# Side-chain replacements in a minibinder for an actinomycete C1A peptidase

An exposed phenylalanine stood out on the target, a peptidase C1A papain C-terminal domain-containing protein from Actinomycetes. In the starting model, side chains from the first and third helices of a 93-residue minibinder gathered around its ring.

Target sequence: MGNRGLVDSGFVYEKYEERPHPGMRLGRNQWLDGRSLSYMVENDAREMSGALDDQRWDRVLPILDQGQLGSCTGNAGAGALGTQPFYDAVGHAVLPAGDAAAAQAFAVQLYADATVADGYSGTYPPDDTGSSGLAVCKVLKSRGVIAGYRWARSPYGLLRLLQKGPVLQGMPWYTAFFEPDADGFIDADPAWPGSGISGGHEVEAVGVEIDSADAFSSALIYANSWGTGWGDAGYFRMRLRTYERLTGVDLKQFVV

Starting binder: MKKKLFFTYLKIQYILMILEENRKYKKELEKKKDDKEAKKILKKLKKVIKKQKKLFKEIAKEFLKLYEKYGKDNKKFNKMVKKIKKMEKEINK

Structure prediction before any mutation:
């Protein structure tokens, strides 16, 4: 029994089988620390108050490209280290942000170490079967790069975290999401829920634009890792209503 | 005011989700009371759930007030009212 004792050990697993899309690789499985589920929610009323405003965090790191590797978890982690406020706080000391090839190599090494640290069998190299954003956070913490991480899942949790910095987001990736519209929206086709899940993806949420007339139409803004030729110069958007509809989503934010 | 109703909806959605998840996790841990680690987590989790119930009641009151004023014709908000009333019944047992 491969997942024996998960609740007792505090870990929860869900694998996302990848359907092949050359040049637009995925690589995220859900791996959650069940003990974090009891601590993930900020229970203080002060954490549940405060303004929720438009936000866009400045990414210093250029958009990376996974190529043919399922390294999205490492790429998202590198992206967040390369985005303010984390870049000035910690990322500048470890991330070669001025050299895209070196930065992608950093992301690949982070992915490789995450495959060793996660609760799944198989390590890269040679096993390119993905990892989790949680494993990336644990690797960075064990190396002293970050002091810890916050955990969330809900739409409200995402909006609260985005007020403080970028967020690593693990999510199911629907087949329709491979083809964003001219403005970068991956959910522009209303038939997207019927397109099926192609796998799990880890991305970096970098901002939100609040829609004052219809808050469910608020746009979440993400940096992807498929190069600048995809989406809106490598970025994409989705509506808050789409995020609310998704299942199997998890959020991690560095504490520095 | 519609912005406030929307964000309060997201808050109540959030606290309902985590309260449901943590009550489920509590039940799983209670099956394993002889495990030292499960016992430590269960103790902390009970404190968290107590705080979450209090927060739920505060946010639910605010949401229902805004709902009565602005939200009665919205299917999503109507569904949330039903979820709130179900949870209120469960935590008052």
């Amino acid at each position: 029994m491969g997942n024996r004792g998960l609740v007792d050990s505090g870990f929860v697993y869900e694998k996302y089988e990848e359907r092949p899309h050359p040049g637009m690789r995925l690589g995220r499985n859900q791996w959650l620390d069940g003990r974090s589920l009891s601590y993930m929610v900020e229970n203080d009323a002060r954490e549940m108050s405060g303004a929720l405003d438009d936000q866009r965090w400045d990414r210093v790191l250029p958009i990376l490209d996974q190529g043919q590797l399922g390294s999205c978890t490492g790429n998202a982690g590198a992206g967040a280290l390369g985005t303010q406020p984390f870049y000035d706080a910690v990322g500048h000391a470890v991330l070669p942000a001025g050299d895209a090839a070196a930065a992608q190599a950093f992301a690949v090494q982070l992915y490789a170490d995450a495959t060793v640290a996660d609760g799944y069998s198989g390590t890269y190299p040679p096993d390119d079967t993905g990892s989790s954003g949680l494993a990336v956070c644990k690797v960075l913490k064990s190396r002293g790069v970050i002091a810890g991480y916050r955990w969330a899942r809900s739409p409200y949790g995402l909006l609260r975290l985005l007020q403080k910095g970028p967020v690593l987001q693990g999510m199911p990736w629907y087949t329709a999401f491979f083809e964003p519209d001219a403005d970068g929206f991956i959910d522009a086709d209303p038939a997207w829920p019927g397109s099926g899940i192609s796998g799990g993806h880890e991305v970096e949420a970098v901002g939100v634009e609040i829609d004052s007339a219809d808050a469910f139409s608020s746009a979440l803004i993400y940096a992807n890792s498929w190069g600048t030729g995809w989406g809106d110069a490598g970025y994409f958007r989705m509506r808050l209503r789409t995020y609310e509809r998704l299942t199997g989503v998890d959020l991690k934010q560095f504490v520095v | 005011m519609k912005k406030k109703l929307f964000f309060t909806y997201l808050k109540i959605q959030y606290i309902l989700m985590i309260l449901e998840e943590n009550r489920k996790y509590k039940k799983e841990l209670e099956k394993k009371k002889d495990d030292k680690e499960a016992k430590k987590i269960l103790k902390k989790l009970k404190k968290v759930i107590k705080k979450q119930k209090k927060l739920f009641k505060e946010i639910a009151k605010e949401f229902l007030k805004l709902y009565e004023k602005y939200g009665k014709d919205n299917k999503k908000f109507n569904k949330m009212v039903k979820k709130i009333k179900k949870m209120e019944k469960e935590i008052n047992k």

All structures and changes in binding were computed, and none was measured at the bench. Each trial began from the parent sequence, meaning the best design up to that point.

## 1. F7K and K76D

Binder Phe7, in helix 1, lay against target Leu52, Leu159 and Ile210, while Lys76, in helix 3, touched target Phe216 and formed a salt bridge with Glu244. The pair ranked worse and was dropped.

Lys7 hydrogen-bonded to the target backbone at Ser49 and Gly50 and touched Leu52 and Tyr156, while Asp76 paired with target Arg241. These polar contacts probably did not repay the lost aromatic packing and original salt bridge, though neither replacement was isolated.

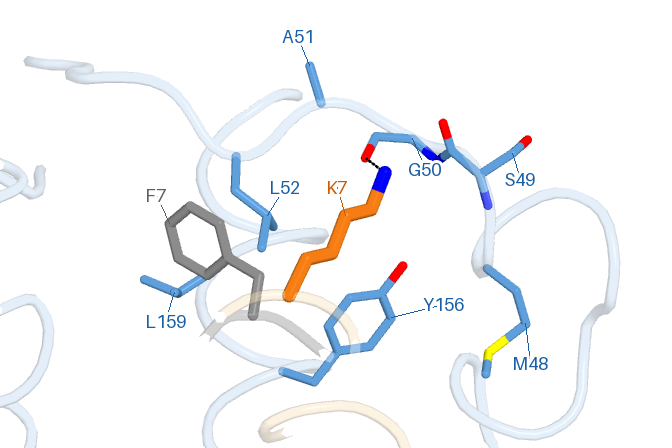
F7K near target Ser49, Gly50, Leu52 and Tyr156, with the old side chain gray, the new one orange and target residues blue. Each close-up shows one of several predicted models, with close polar atoms joined by dashes; only those that persist from model to model count as bonds in the text.

## 2. Y14H

Binder Tyr14, midway along helix 1, sat among target Val41, Met48, Ser154 and Tyr156. Predicted affinity was far higher with histidine, and this design became the parent sequence.

His14 kept the last three neighbors and added a hydrogen bond to Ser154. Binder Leu10 also reached target Phe216, and Gln13 reached target Pro155. A smaller ring with a well-placed nitrogen may have let the helix settle more snugly.

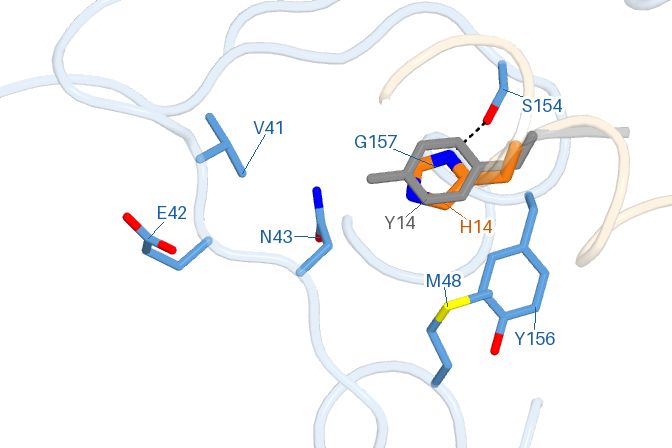
Y14H among target Val41, Met48, Ser154 and Tyr156.

## 3. K32H

Lys32, in a binder loop, formed a salt bridge with target Asp8. The replacement was computed to be unfavorable and was not kept.

His32 rested against target Leu6 instead, and binder Leu55 lost target Met48. Histidine is mostly uncharged at neutral pH, so giving up the ion pair was a plausible cost.

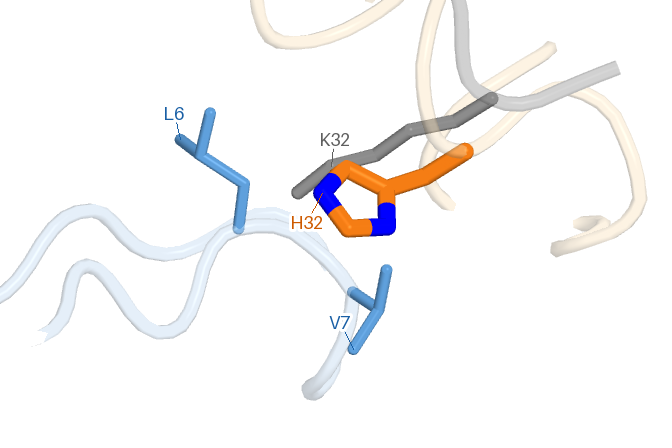
K32H beside target Leu6 and Val7, with the old binder laid onto the new pose.

## 4. E21K and E37D

Binder Glu21, in helix 1, made a salt bridge with target Arg153, whereas Glu37, in helix 2, had no stable target partner. The modelled interface deteriorated, so the parent sequence stayed.

Lys21 put a positive charge close to Arg153, and Asp37 still made no steady contact. Turning attraction into repulsion was the likeliest cause, although the two edits were not separated.

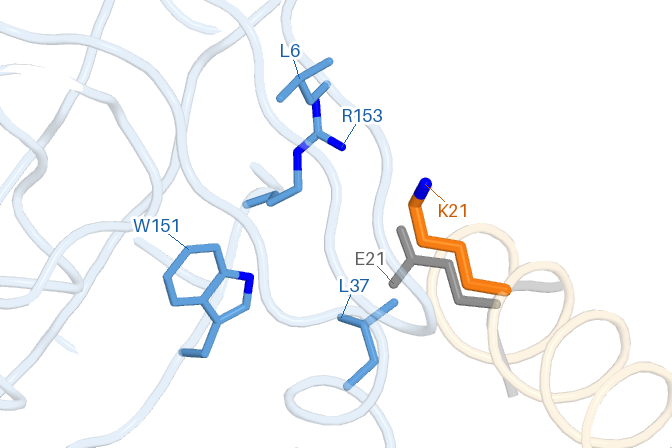
E21K near target Trp151 and Arg153.

## 5. F7N and K44L

In the parent sequence, Phe7 touched target Leu52, Ile210 and Ala215, and helix 2 residue Lys44 grazed target Tyr39 and Glu42. Together the replacements were predicted to weaken binding and were discarded.

Asn7 only brushed Leu52, and Leu44 made glancing contact with target Gly34, Arg35 and Ser38. A short polar amide probably covered the hydrophobic patch poorly, though Leu44 may have contributed.

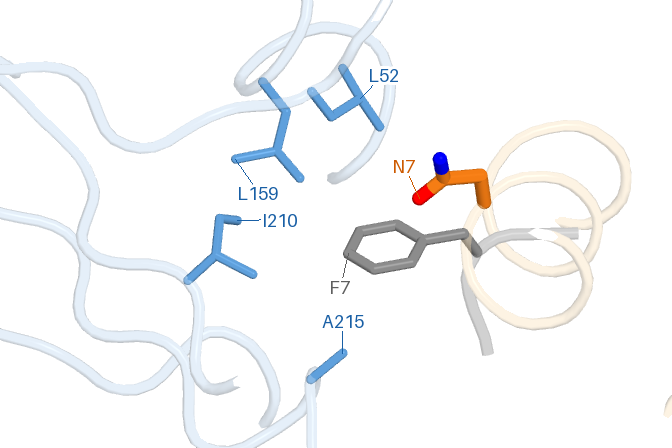
F7N facing target Leu52, Leu159, Ile210 and Ala215.

## 6. K76V and F77L

In binder helix 3, Lys76 engaged target Phe216 and Glu244, while Phe77 had no lasting target contact in the parent sequence. Predicted affinity was lower, and neither edit was retained.

Neither Val76 nor Leu77 held a contact with the target. Valine lacks the reach and charge of lysine, which suggested that losing the Glu244 salt bridge and Phe216 contact mattered, as it may have in trial 1.

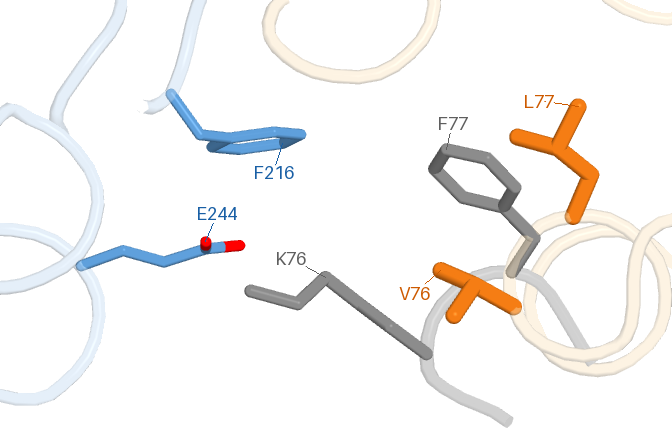
K76V and F77L with target Phe216 and Glu244.

## 7. E37R

Binder Glu37, in helix 2, had no regular contact with the target. Reversing its charge left predicted affinity about the same, and the parent sequence stood.

Arg37 came near the like charge of target Arg35 without evident penalty, perhaps because flexible side chains at the rim could stay solvated.

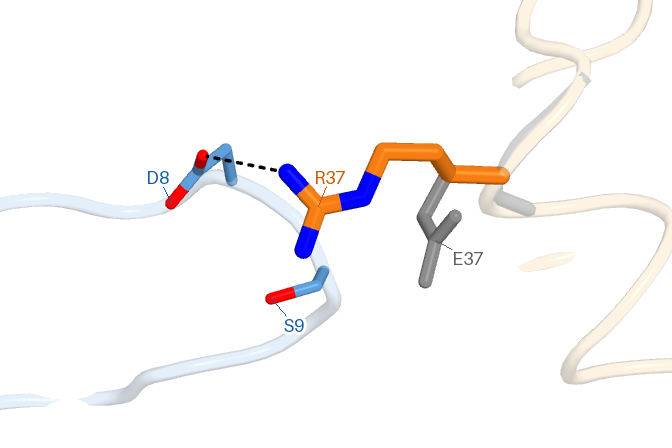
E37R with target Asp8 and Ser9, the old binder overlaid on the new pose.

## 8. I18V and F77K

Binder Ile18, in helix 1, lightly touched target Asn43, and Phe77 had no steady partner on the target. This variant ranked worse and was set aside.

Val18 met target Glu42 and Arg153, while Lys77 remained unengaged. The binder shifted, gaining backbone hydrogen bonds to target Leu52 and Tyr156, but its Tyr9 and Gln13 both lost their hydrogen bonds to target Glu244. That loss may explain the result, though either edit could have caused the movement.

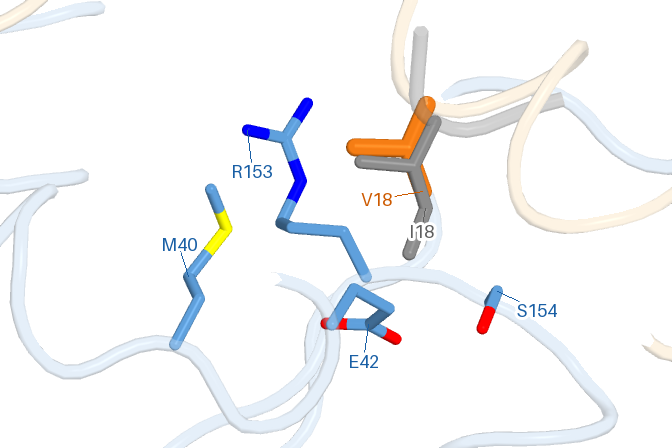
I18V near target Met40, Glu42 and Arg153, with the old binder superimposed on the new pose.

## 9. K3L and Y25F

Toward opposite ends of binder helix 1, Lys3 skimmed target Ser212 and Tyr25 leaned on target Leu6. The ranking was essentially unchanged, and the edits were not carried forward.

Leu3 lay against target Ile210 and Ser212, Phe25 met target Gly34, and binder Leu10 lost target Phe216. Small gains and losses may have cancelled.

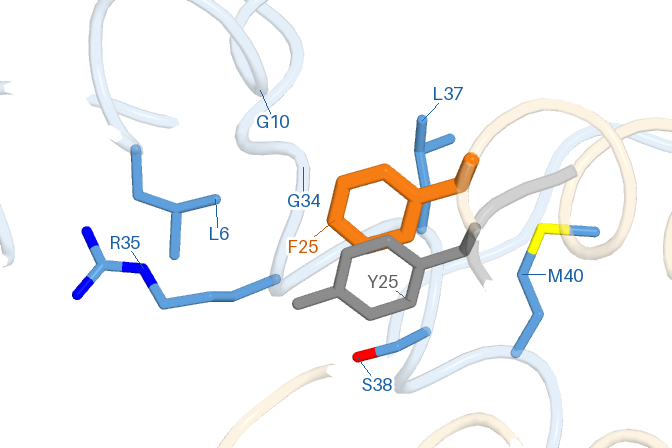
Y25F near target Leu6, Gly34 and Leu37.

## 10. L10I and E28M

Binder Leu10 nestled among target Tyr156, Phe216 and Leu240, while Glu28, farther along helix 1, had no stable target contact. The combination was computed to be unfavorable, leaving the parent sequence in place.

Ile10 lost Leu240, and Met28 reached target Leu6. The pose moved, and the hydrogen bond from binder Tyr9 to target Glu244 again disappeared. Isoleucine branches closer to the backbone and may have fitted less well, but Met28 could also have drawn the helix aside.

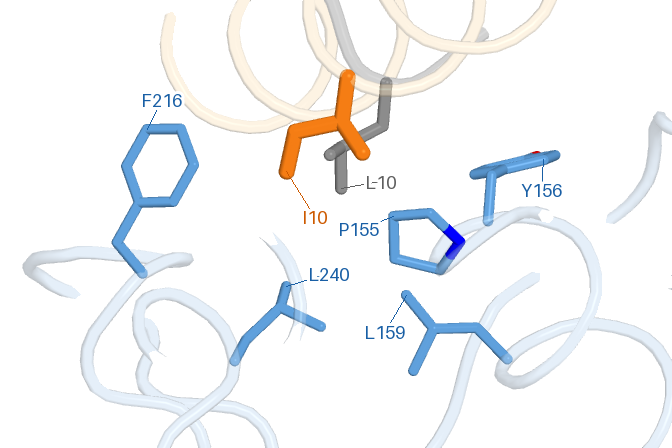
L10I among target Tyr156, Phe216 and Leu240.

## 11. F7M and Y9E

Binder Phe7 covered target Leu52, Ile210 and Ala215, and nearby Tyr9 lay against target Phe216 while hydrogen-bonding to Glu244. The modelled interface deteriorated sharply, and the pair was rejected.

Met7 kept only Leu52, Glu9 held no target contact, and in the altered pose binder Phe6 lost Phe216. Removing both rings probably stripped away much of the packing, and an acid at position 9 was a poor partner for Glu244.

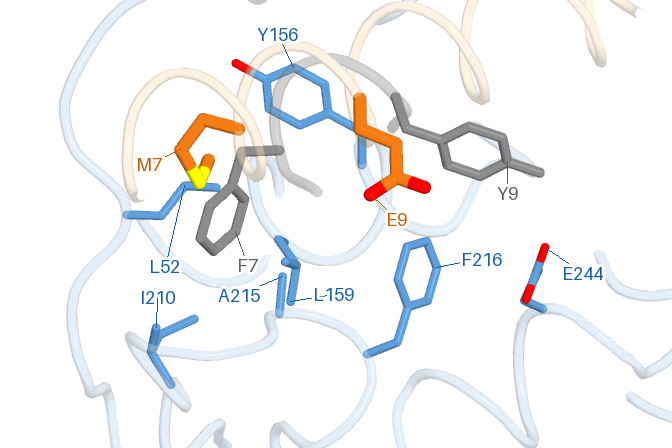
F7M and Y9E with target Leu52, Ile210, Phe216 and Glu244.

## 12. Y9R and Y25T

Binder Tyr9 bridged target Phe216 and Glu244, and Tyr25 touched target Leu6. Predicted affinity was far lower, so both tyrosines stayed.

Arg9 still contacted Phe216 and formed a salt bridge with Glu244, Thr25 had no steady target contact, and binder Leu10 lost Phe216. These contacts did not readily explain so large a drop. Ring shape may have mattered at either position.

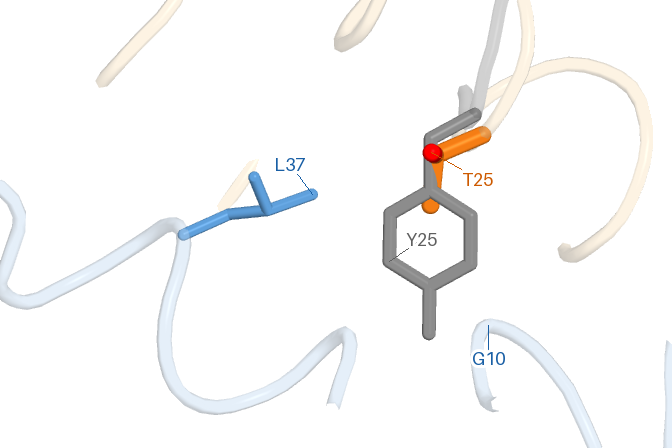
Y25T near target Gly10 and Leu37, with the old binder placed on the new pose.

## 13. H14D

Binder His14 touched target Met48, Ser154 and Tyr156, with a hydrogen bond to the serine. Aspartate was predicted to weaken binding greatly and was not adopted.

Asp14 kept that hydrogen bond and the Tyr156 contact but lost Met48, and binder Leu55 lost target Ala45 and Met48. The hydrogen bond alone was evidently insufficient. A partly buried carboxylate probably cost more to desolvate than a neutral ring.

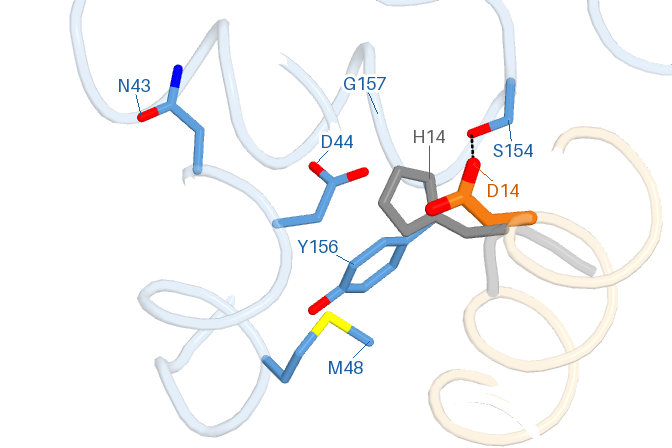
H14D among target Asp44, Met48, Ser154 and Tyr156.

## 14. I41F and L45E

Neither Ile41 nor Leu45, both in binder helix 2, consistently touched the target in the parent sequence. The modelled interface improved, and both replacements were kept.

Phe41 only grazed target Gly34 and Ser38, and Glu45 made no steady contact. Binder His14 lost target Met48, and Tyr25 left target Leu6 to lie against Phe11, Gly34 and Leu37. The contacts offered no clear explanation, and neither edit could be credited alone.

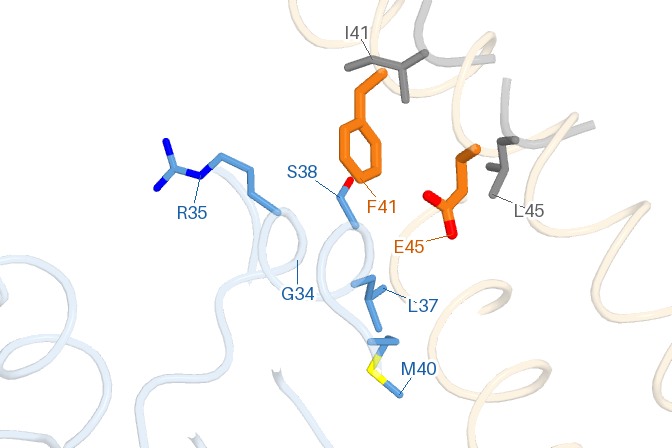
I41F and L45E with target Gly34, Arg35, Leu37, Ser38 and Met40.

## The resulting design

The best design carried Y14H, I41F and L45E. It ranked far better than the start, with a confidently predicted interface.

Final binder: MKKKLFFTYLKIQHILMILEENRKYKKELEKKKDDKEAKKFLKKEKKVIKKQKKLFKEIAKEFLKLYEKYGKDNKKFNKMVKKIKKMEKEINK

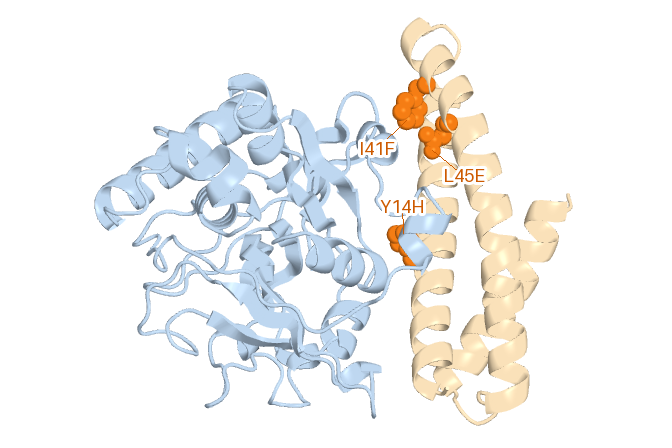
The final complex, with the target pale blue, the binder pale orange and the side chains from Y14H, I41F and L45E as orange spheres.

## What the predictions favored

Helix 1 carried most of the interface. The clearest preference was at binder position 14, where histidine, a compact ring able to hydrogen-bond to target Ser154 beside Tyr156, ranked far above tyrosine and aspartate.

Paired edits suggested the rest. The predictions favored phenylalanine at binder position 7 against target Leu52 and Ile210, tyrosine at 9 spanning Phe216 and Glu244, and leucine at 10 against Tyr156 and Leu240. They also favored an acid at 21 opposite target Arg153 and lysine at 76 opposite Glu244, which accepted a hydrogen bond from binder Gln13 as well. Binder Phe41 and Glu45 were favored together, for unclear reasons.

The predictions argued against aspartate at 14, a positive charge facing target Arg153, removal of the rings at 7 and 9, and loss of the salt bridges from binder Lys32 or Lys76.